# A nanobody against a Nocardia SnoaL-like domain

The starting design is a 113-residue nanobody with no reliably predicted position on its target, a SnoaL-like domain from Nocardia. All structures and binding effects here come from computation, not from experiment.

Target sequence: MHTNRPSHSDATSTHDSVHRHATVAVPHVGPQPARRLSGAIRRAALTGTFALLAAAATACTAGGGAAPMDSVRDDEAEISRLVTRLGVALDEHDFQALPQLFTPEATATTPGGTAVGRDKVIAQATRNHTDFPNLQHIVSGVLVDVNGDRAEVRANLVGYFGRADDPEPVRRIGGVYRFGAVRTEDGWRFDALTVRQVWRIERETAA

Starting nanobody: DVQLVESGGGLVQPGGSLRLSCAASESIAGIIFLAWYRQGPGEQRELVAVINIDRNTGYADSVKGRFTISRDNAKNMVYLLMSNLRPEDTAVYYCNRGSGGPWGQGTQVTVSS

This is the structural model for those sequences.
Amino acid sequence: MHTNRPSHSDATSTHDSVHRHATVAVPHVGPQPARRLSGAIRRAALTGTFALLAAAATACTAGGGAAPMDSVRDDEAEISRLVTRLGVALDEHDFQALPQLFTPEATATTPGGTAVGRDKVIAQATRNHTDFPNLQHIVSGVLVDVNGDRAEVRANLVGYFGRADDPEPVRRIGGVYRFGAVRTEDGWRFDALTVRQVWRIERETAA
Amino acid sequence: DVQLVESGGGLVQPGGSLRLSCAASESIAGIIFLAWYRQGPGEQRELVAVINIDRNTGYADSVKGRFTISRDNAKNMVYLLMSNLRPEDTAVYYCNRGSGGPWGQGTQVTVSS
Repeated sequence: MHTNRPSHSDATSTHDSVHRHATVAVPHVGPQPARRLSGAIRRAALTGTFALLAAAATACTAGGGAAPMDSVRDDEAEISRLVTRLGVALDEHDFQALPQLFTPEATATTPGGTAVGRDKVIAQATRNHTDFPNLQHIVSGVLVDVNGDRAEVRANLVGYFGRADDPEPVRRIGGVYRFGAVRTEDGWRFDALTVRQVWRIERETAA
Repeated sequence: DVQLVESGGGLVQPGGSLRLSCAASESIAGIIFLAWYRQGPGEQRELVAVINIDRNTGYADSVKGRFTISRDNAKNMVYLLMSNLRPEDTAVYYCNRGSGGPWGQGTQVTVSS
């Protein structure tokens, strides 16, 4: 009896060749040198200066004359932006942006362990992401609960981790983010972060 | 708001052990992070140990391997088991949910020969 199993469905549906003719253009968004718009920019700036002064007076009358009508809503928005900024910093390997998201005594728990203190939180994030040039943190279902100068955050996370030599992710993670946040002199900062892994798919590296 | 009351401090010899307790006035089951802090004479308060809602733990380097934090959600208690105590561990110990206040009275631990 031969255990040699020909699988036509596997062969036809899962041919794991390089993405055929990756001609779908996401335009190369390399560093854009400034176009030669200096003349137009200068004239627009002068016109904008006068309009800006008029707009500023209008904005002061409409917006500047009223304090935020719902400071809890403003806090929720600021804290939600922290969650977004975390994902962006990780995906873009901008680890130097991370210290401004956390308090000095912040902690972070991931499946790989718990970091205690901001410097160790950043070191852990760097270790967990440096070797994956292709990263995508998809965050949704963000709930923010503000209570005075503290807040708690819950969000869903789906993470994709890819190697440079393979267009498919080698790791996919589904989890729940939970954050603690505190109001500081410089705004809201995370003082605690945990990721509870709900599912994980690890692919054997393609040859 | 949950109140956290520390107890179990005392005078102990170097190399000794002590268990600190933190009693909560309400359920702690939903609290994401519970932590022990300490403050020595003339020092800033520092984080000692943390336990999250999933019971993952973390420790300051100065206490790692000597201290154990735990939580008992059914009894609304947080514990800090301290072993191999050193004079440098002398401090008032505080239990809290994160780095913000309010802070309780704390419990004094004095390690002295």

Residues are numbered sequentially along each chain, not by an antibody scheme. Each step mutates the running best nanobody and is compared with it.

## The CDR2 and CDR3 loops

Q: Neither Tyr59 in CDR2 nor Ser99 in CDR3 has a definite partner. What do Y59F and S99N do together?

A: They give a predicted loss, and the nanobody's position stays uncertain. The effects of the lost hydroxyl and the new amide cannot be separated.

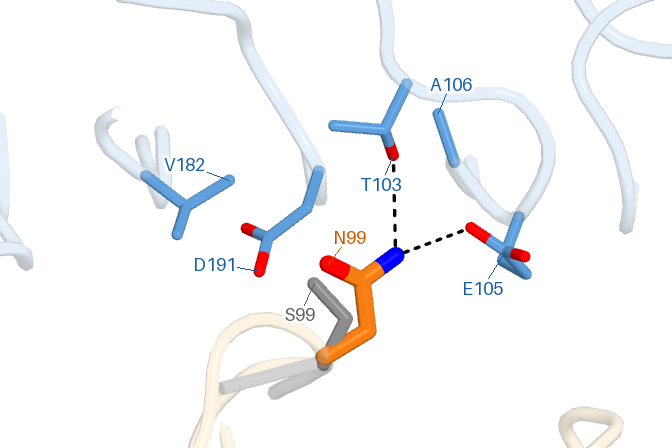
S99N with target Thr103, Glu105, Ala106, Val182 and Asp191, showing the old side chain in gray, the new in orange and target residues in blue. Throughout, dashed lines are the polar contacts of just the one model drawn; some don't hold up in repeat predictions, and the text doesn't count them.

Q: R97T trades a long, positive CDR3 side chain, its contacts unknown, for a short, neutral one. Does that help?

A: The variant scores below the start. Without a dependable placement, no contact explains why.

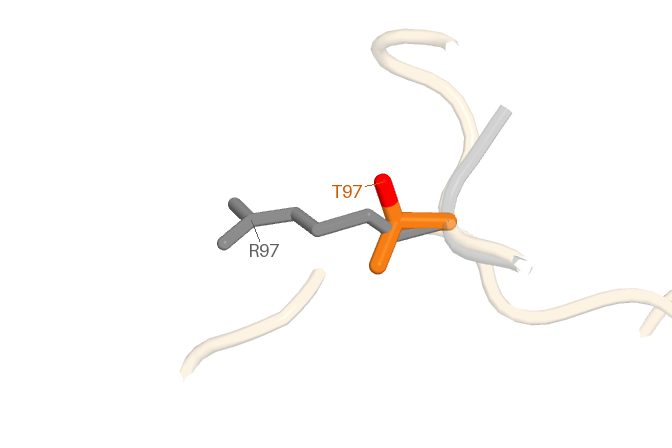
R97T, with the old binder laid onto the new pose and no target residue near enough to draw.

Q: What if G58Y puts an aromatic ring on CDR2's Gly58, also without known partners?

A: This is predicted to be deleterious. The complex remains undefined, leaving the cause open.

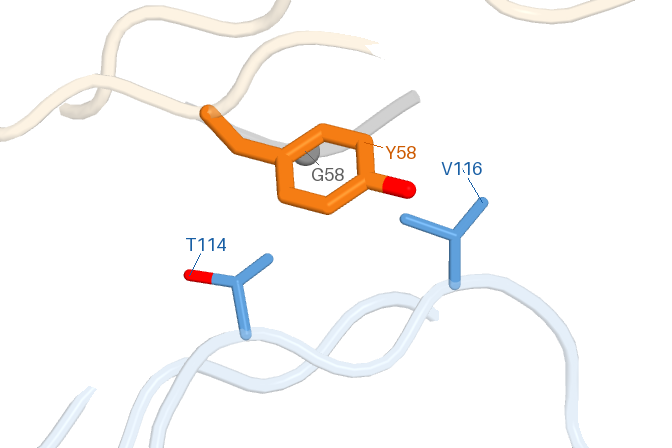
G58Y with target Thr114 and Val116.

Q: How does N52W fare, swapping CDR2's still unplaced Asn52 for a bulky indole?

A: It is inferior by the score and brings no clear binding mode. The start remains the running best.

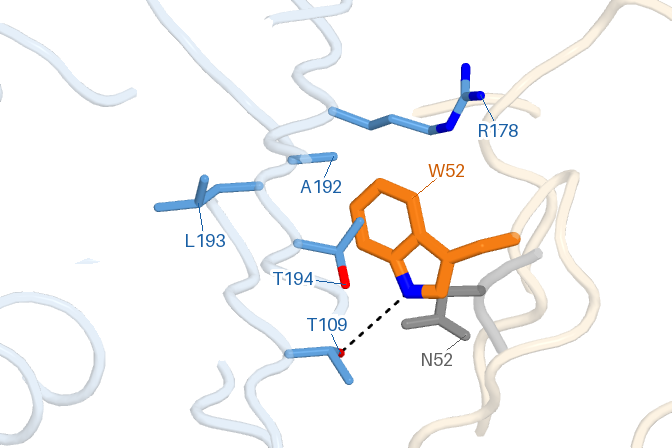
N52W with target Thr109, Arg178, Ala192, Leu193 and Thr194.

## Position 30 in CDR1

Q: Gly30 has no assignable contacts either. What comes of G30R, which adds length and positive charge?

A: A predicted gain, and G30R is carried forward. The nanobody now has a defined position, yet its Arg30 only grazes target Glu152. Charge attraction or a less flexible loop might contribute, but so faint a contact explains little.

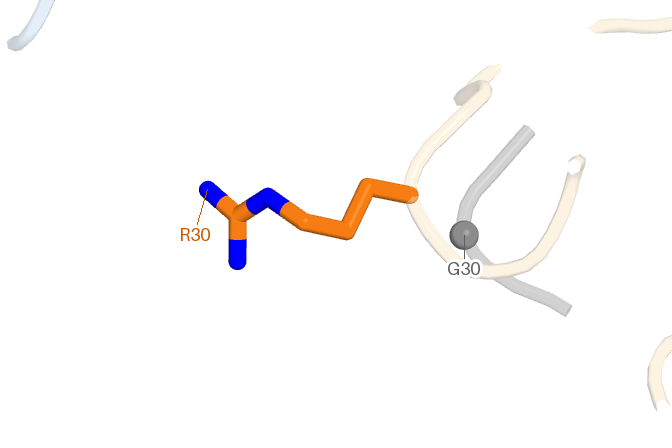
G30R, with no target residue near enough to draw.

Q: Can tyrosine, through R30Y, stand in for an arginine that merely brushes target Glu152?

A: The variant is expected to be a much weaker binder, and its placement becomes uncertain. Size alone does not seem to be what arginine supplies.

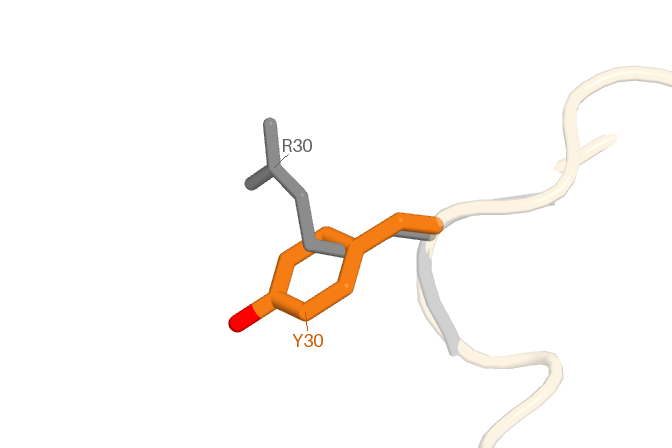
R30Y laid onto the earlier design's pose, with no target residue near enough to draw.

## CDR3 and the neighboring loops

Q: The binder's Asn52 hydrogen-bonds to target Thr194, while its Ser99 makes backbone and side-chain hydrogen bonds with target Asp191. What happens with N52Y plus S99W?

A: The pair scores far below the running best and cannot be placed reliably. Large rings may disrupt these short polar links, though neither mutation can be blamed alone.

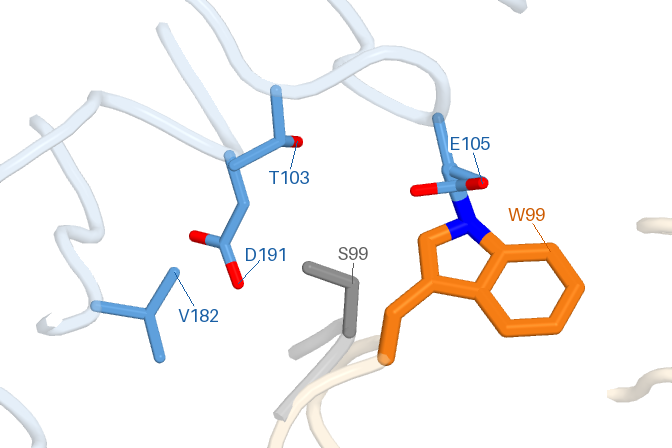
S99W with target Thr103, Glu105, Val182 and Asp191.

Q: The binder's Gly100 lightly touches target Arg150, Val182 and Asp191. What does G100W make of that space?

A: A large predicted loss follows, with no trustworthy contacts. Tryptophan is probably too big for the gap.

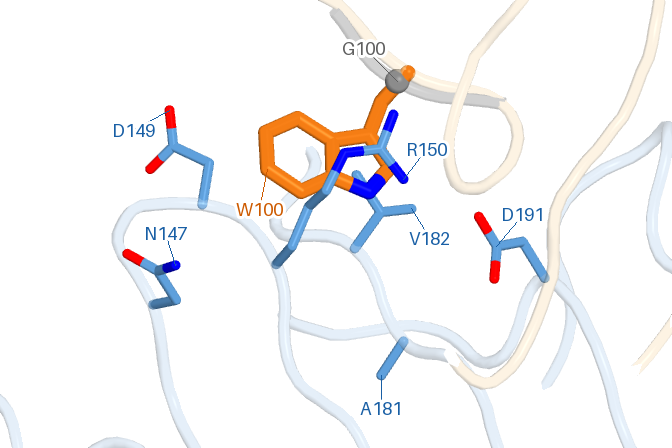
G100W laid onto the earlier design's pose, with target residues including Arg150, Val182 and Asp191.

Q: The binder's Arg97 forms a salt bridge with target Glu152, but also lies against like-charged target Arg150, sharing a backbone hydrogen bond. How does reversing the charge with R97E turn out?

A: It is predicted to be strongly deleterious, and the defined binding mode disappears. Facing Glu152 with another acid plausibly costs more than relieving the repulsion from Arg150 returns.

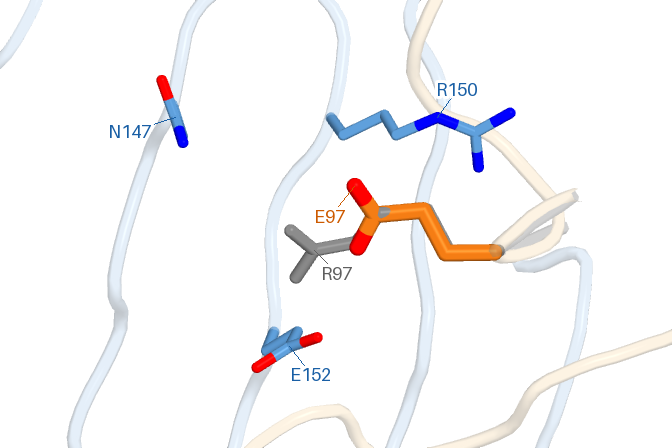
R97E laid onto the earlier design's pose, with target Asn147, Arg150 and Glu152.

Q: G100A adds one methyl where glycine skims target Arg150, Val182 and Asp191. What is the effect?

A: This design is expected to be a much stronger binder and becomes the running best. Its Ala100 rests against Val182, while its Asp54 stops packing against target Arg196. The methyl likely fills a small hydrophobic space and may also steady the loop.

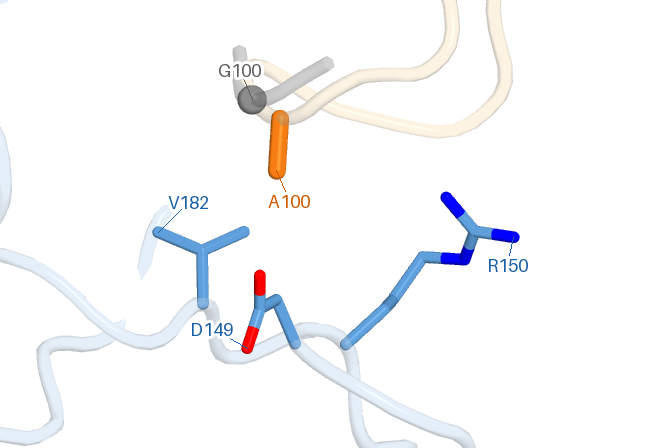
G100A with target Asp149, Arg150 and Val182.

Q: The binder's Arg30 now lacks a consistent partner, and its Ala100 meets target Val182. What about R30K with A100Y?

A: The result is far inferior by the score, with no settled position. Crowding by tyrosine would fit the tryptophan result, but the lysine may share responsibility.

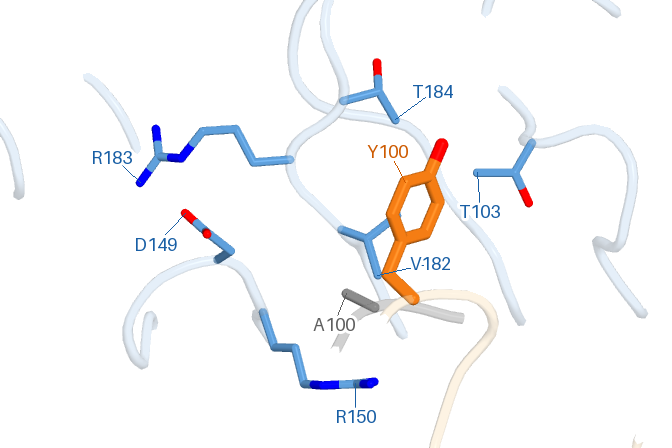
A100Y with target residues including Asp149, Arg150 and Val182.

## Along the target's strands

Q: CDR2's Gly58 just reaches target Thr114 and Val116. Does the flexible, hydrophobic side chain of G58M suit them?

A: It scores far below the running best, and its contacts cannot be assigned. Since tyrosine also lost here, this position may need glycine's small size or backbone freedom.

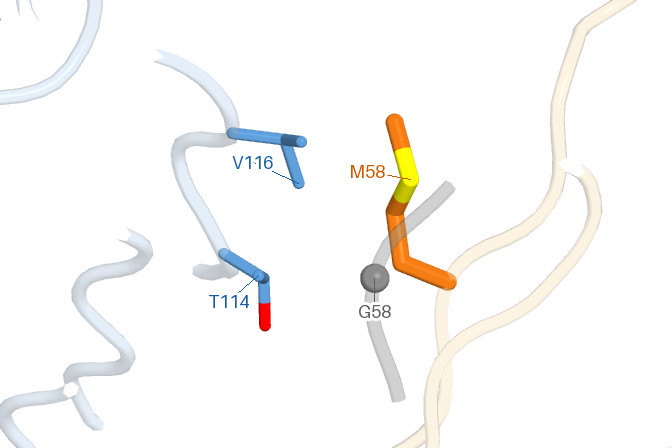
G58M with target Thr114 and Val116.

Q: The binder's Arg97 still pairs with target Glu152 beside target Arg150. What if R97S simply removes the charge?

A: The predicted loss is large, and the placement turns uncertain. Threonine, glutamate and serine all fall short, suggesting that arginine's reach and charge matter.

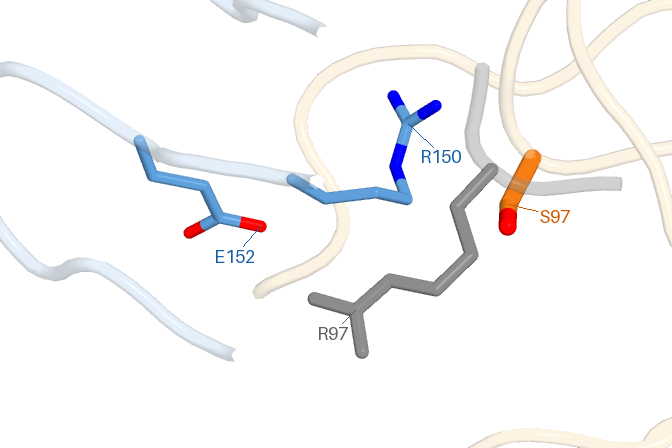
R97S with target Arg150 and Glu152.

Q: CDR2's Asp54 makes only glancing contact with target Arg196. How does D54N, similar in shape but uncharged, compare?

A: It is expected to be a much weaker binder, with no clear position on the target. The old, faint contact does not establish why.

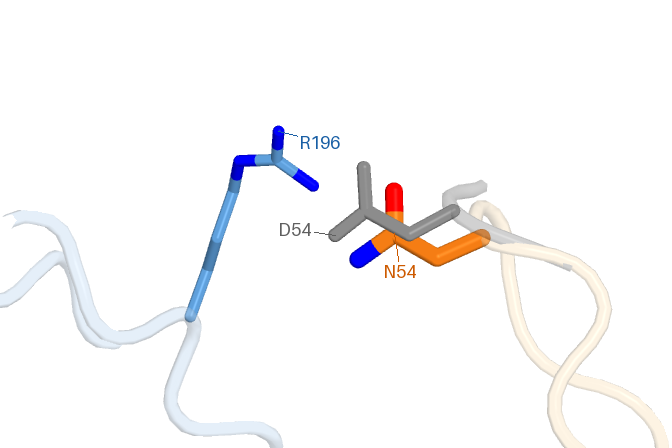
D54N with target Arg196.

Q: And if D54Y replaces that same aspartate beside target Arg196 with an aromatic ring?

A: This is predicted to be beneficial and is kept. The binder's Tyr54 hydrogen-bonds to target Arg178 and lies against target Thr194 and Arg196. Negative charge is thus not essential: tyrosine's reach and broad face may repay its loss where asparagine cannot.

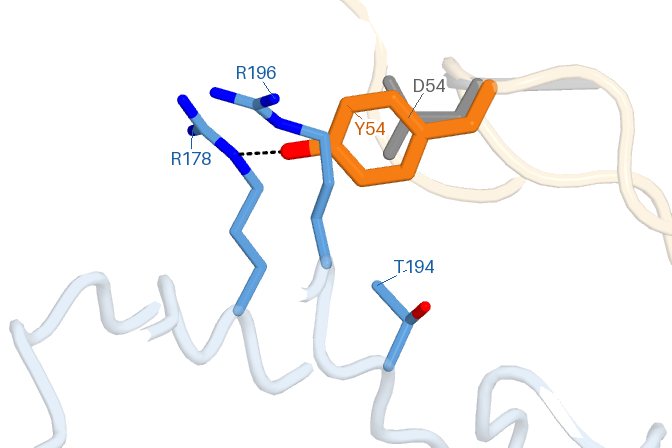
D54Y with target Arg178, Thr194 and Arg196.

## Around target Arg178 and Thr194

Q: CDR1's Ile32 leans on target Arg178. What does I32F change?

A: The mutation is predicted to be about neutral, so the running best stands. The binder's Phe32 also leans on Arg178, apparently an even exchange. Its Tyr54 gains a hydrogen bond to target Arg196 without evident benefit.

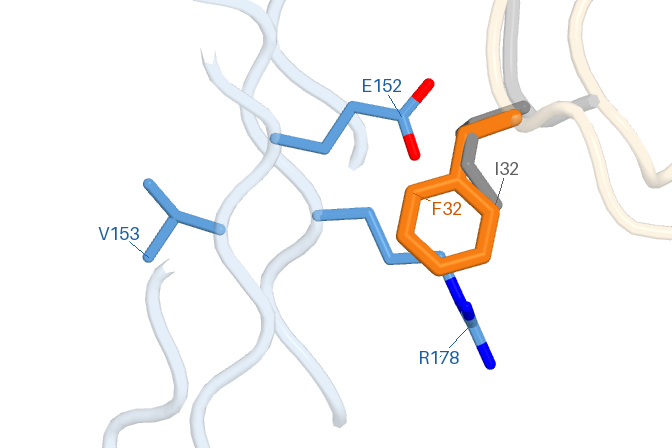
I32F with target Glu152, Val153 and Arg178.

Q: With the binder's Ile32 on target Arg178 and its Asn52 hydrogen-bonded to target Thr194, what do I32F and N52D do together?

A: They score above the running best, and both are carried forward. The binder's Phe32 now contacts target Glu152, Val153, Arg154 and Arg178, with a backbone hydrogen bond to Glu152. Its Asp52 keeps the bond to Thr194 and adds packing there. Elsewhere, binder Asp1 settles against target Asn147, and binder Asn96 hydrogen-bonds to target Arg150.

Because I32F alone is neutral, N52D appears to help when Phe32 is present, perhaps by suiting the nearby target arginines and seating the loops more closely. Its effect alone is untested.

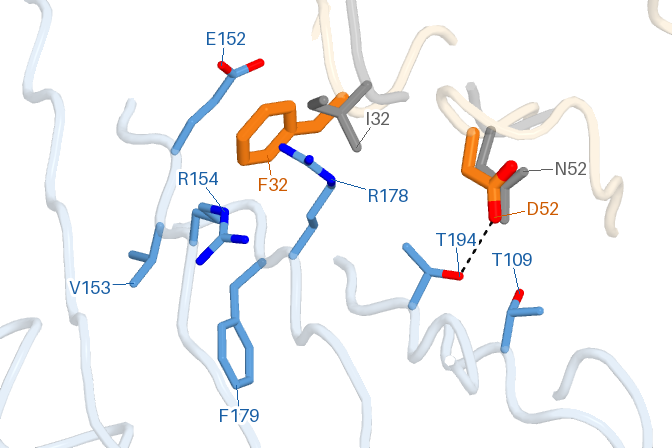
I32F and N52D with target residues including Glu152, Val153, Arg154, Arg178 and Thr194.

## The whole interface

The best design carries G30R, I32F, N52D, D54Y and G100A. It scores far above the start, and its interface is predicted with confidence.

Final nanobody: DVQLVESGGGLVQPGGSLRLSCAASESIARIFFLAWYRQGPGEQRELVAVIDIYRNTGYADSVKGRFTISRDNAKNMVYLLMSNLRPEDTAVYYCNRGSAGPWGQGTQVTVSS

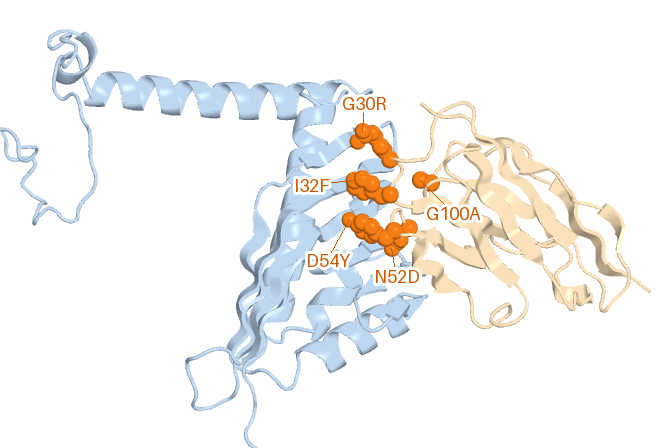
The final complex, with the target pale blue, the binder pale orange and side chains that differ from the start as orange spheres.

The predictions favor aromatic side chains at particular places on the target's strands. The binder's Phe32 and Tyr54 both meet target Arg178, and its unchanged Phe33 covers target Arg178 to Gly180 and Ala192 to Thr194.

They also favor well-matched polar partners: binder Arg97 with target Glu152, a short hydrogen-bonding residue such as binder Asp52 with target Thr194, and binder Ser99 with target Asp191, though that serine is never mutated alone. Salt bridges from binder Asp1 and Asp61 to target Arg150 and Lys120, respectively, are modelled but untested.

Elsewhere on the binder, the predictions prefer alanine at 100 against target Val182, glycine at 58 and, for unclear reasons, arginine at 30. They disfavor bulk at 58 and 100, large rings at 52, tyrosine at 30, asparagine at 54, and short or acidic replacements for Arg97.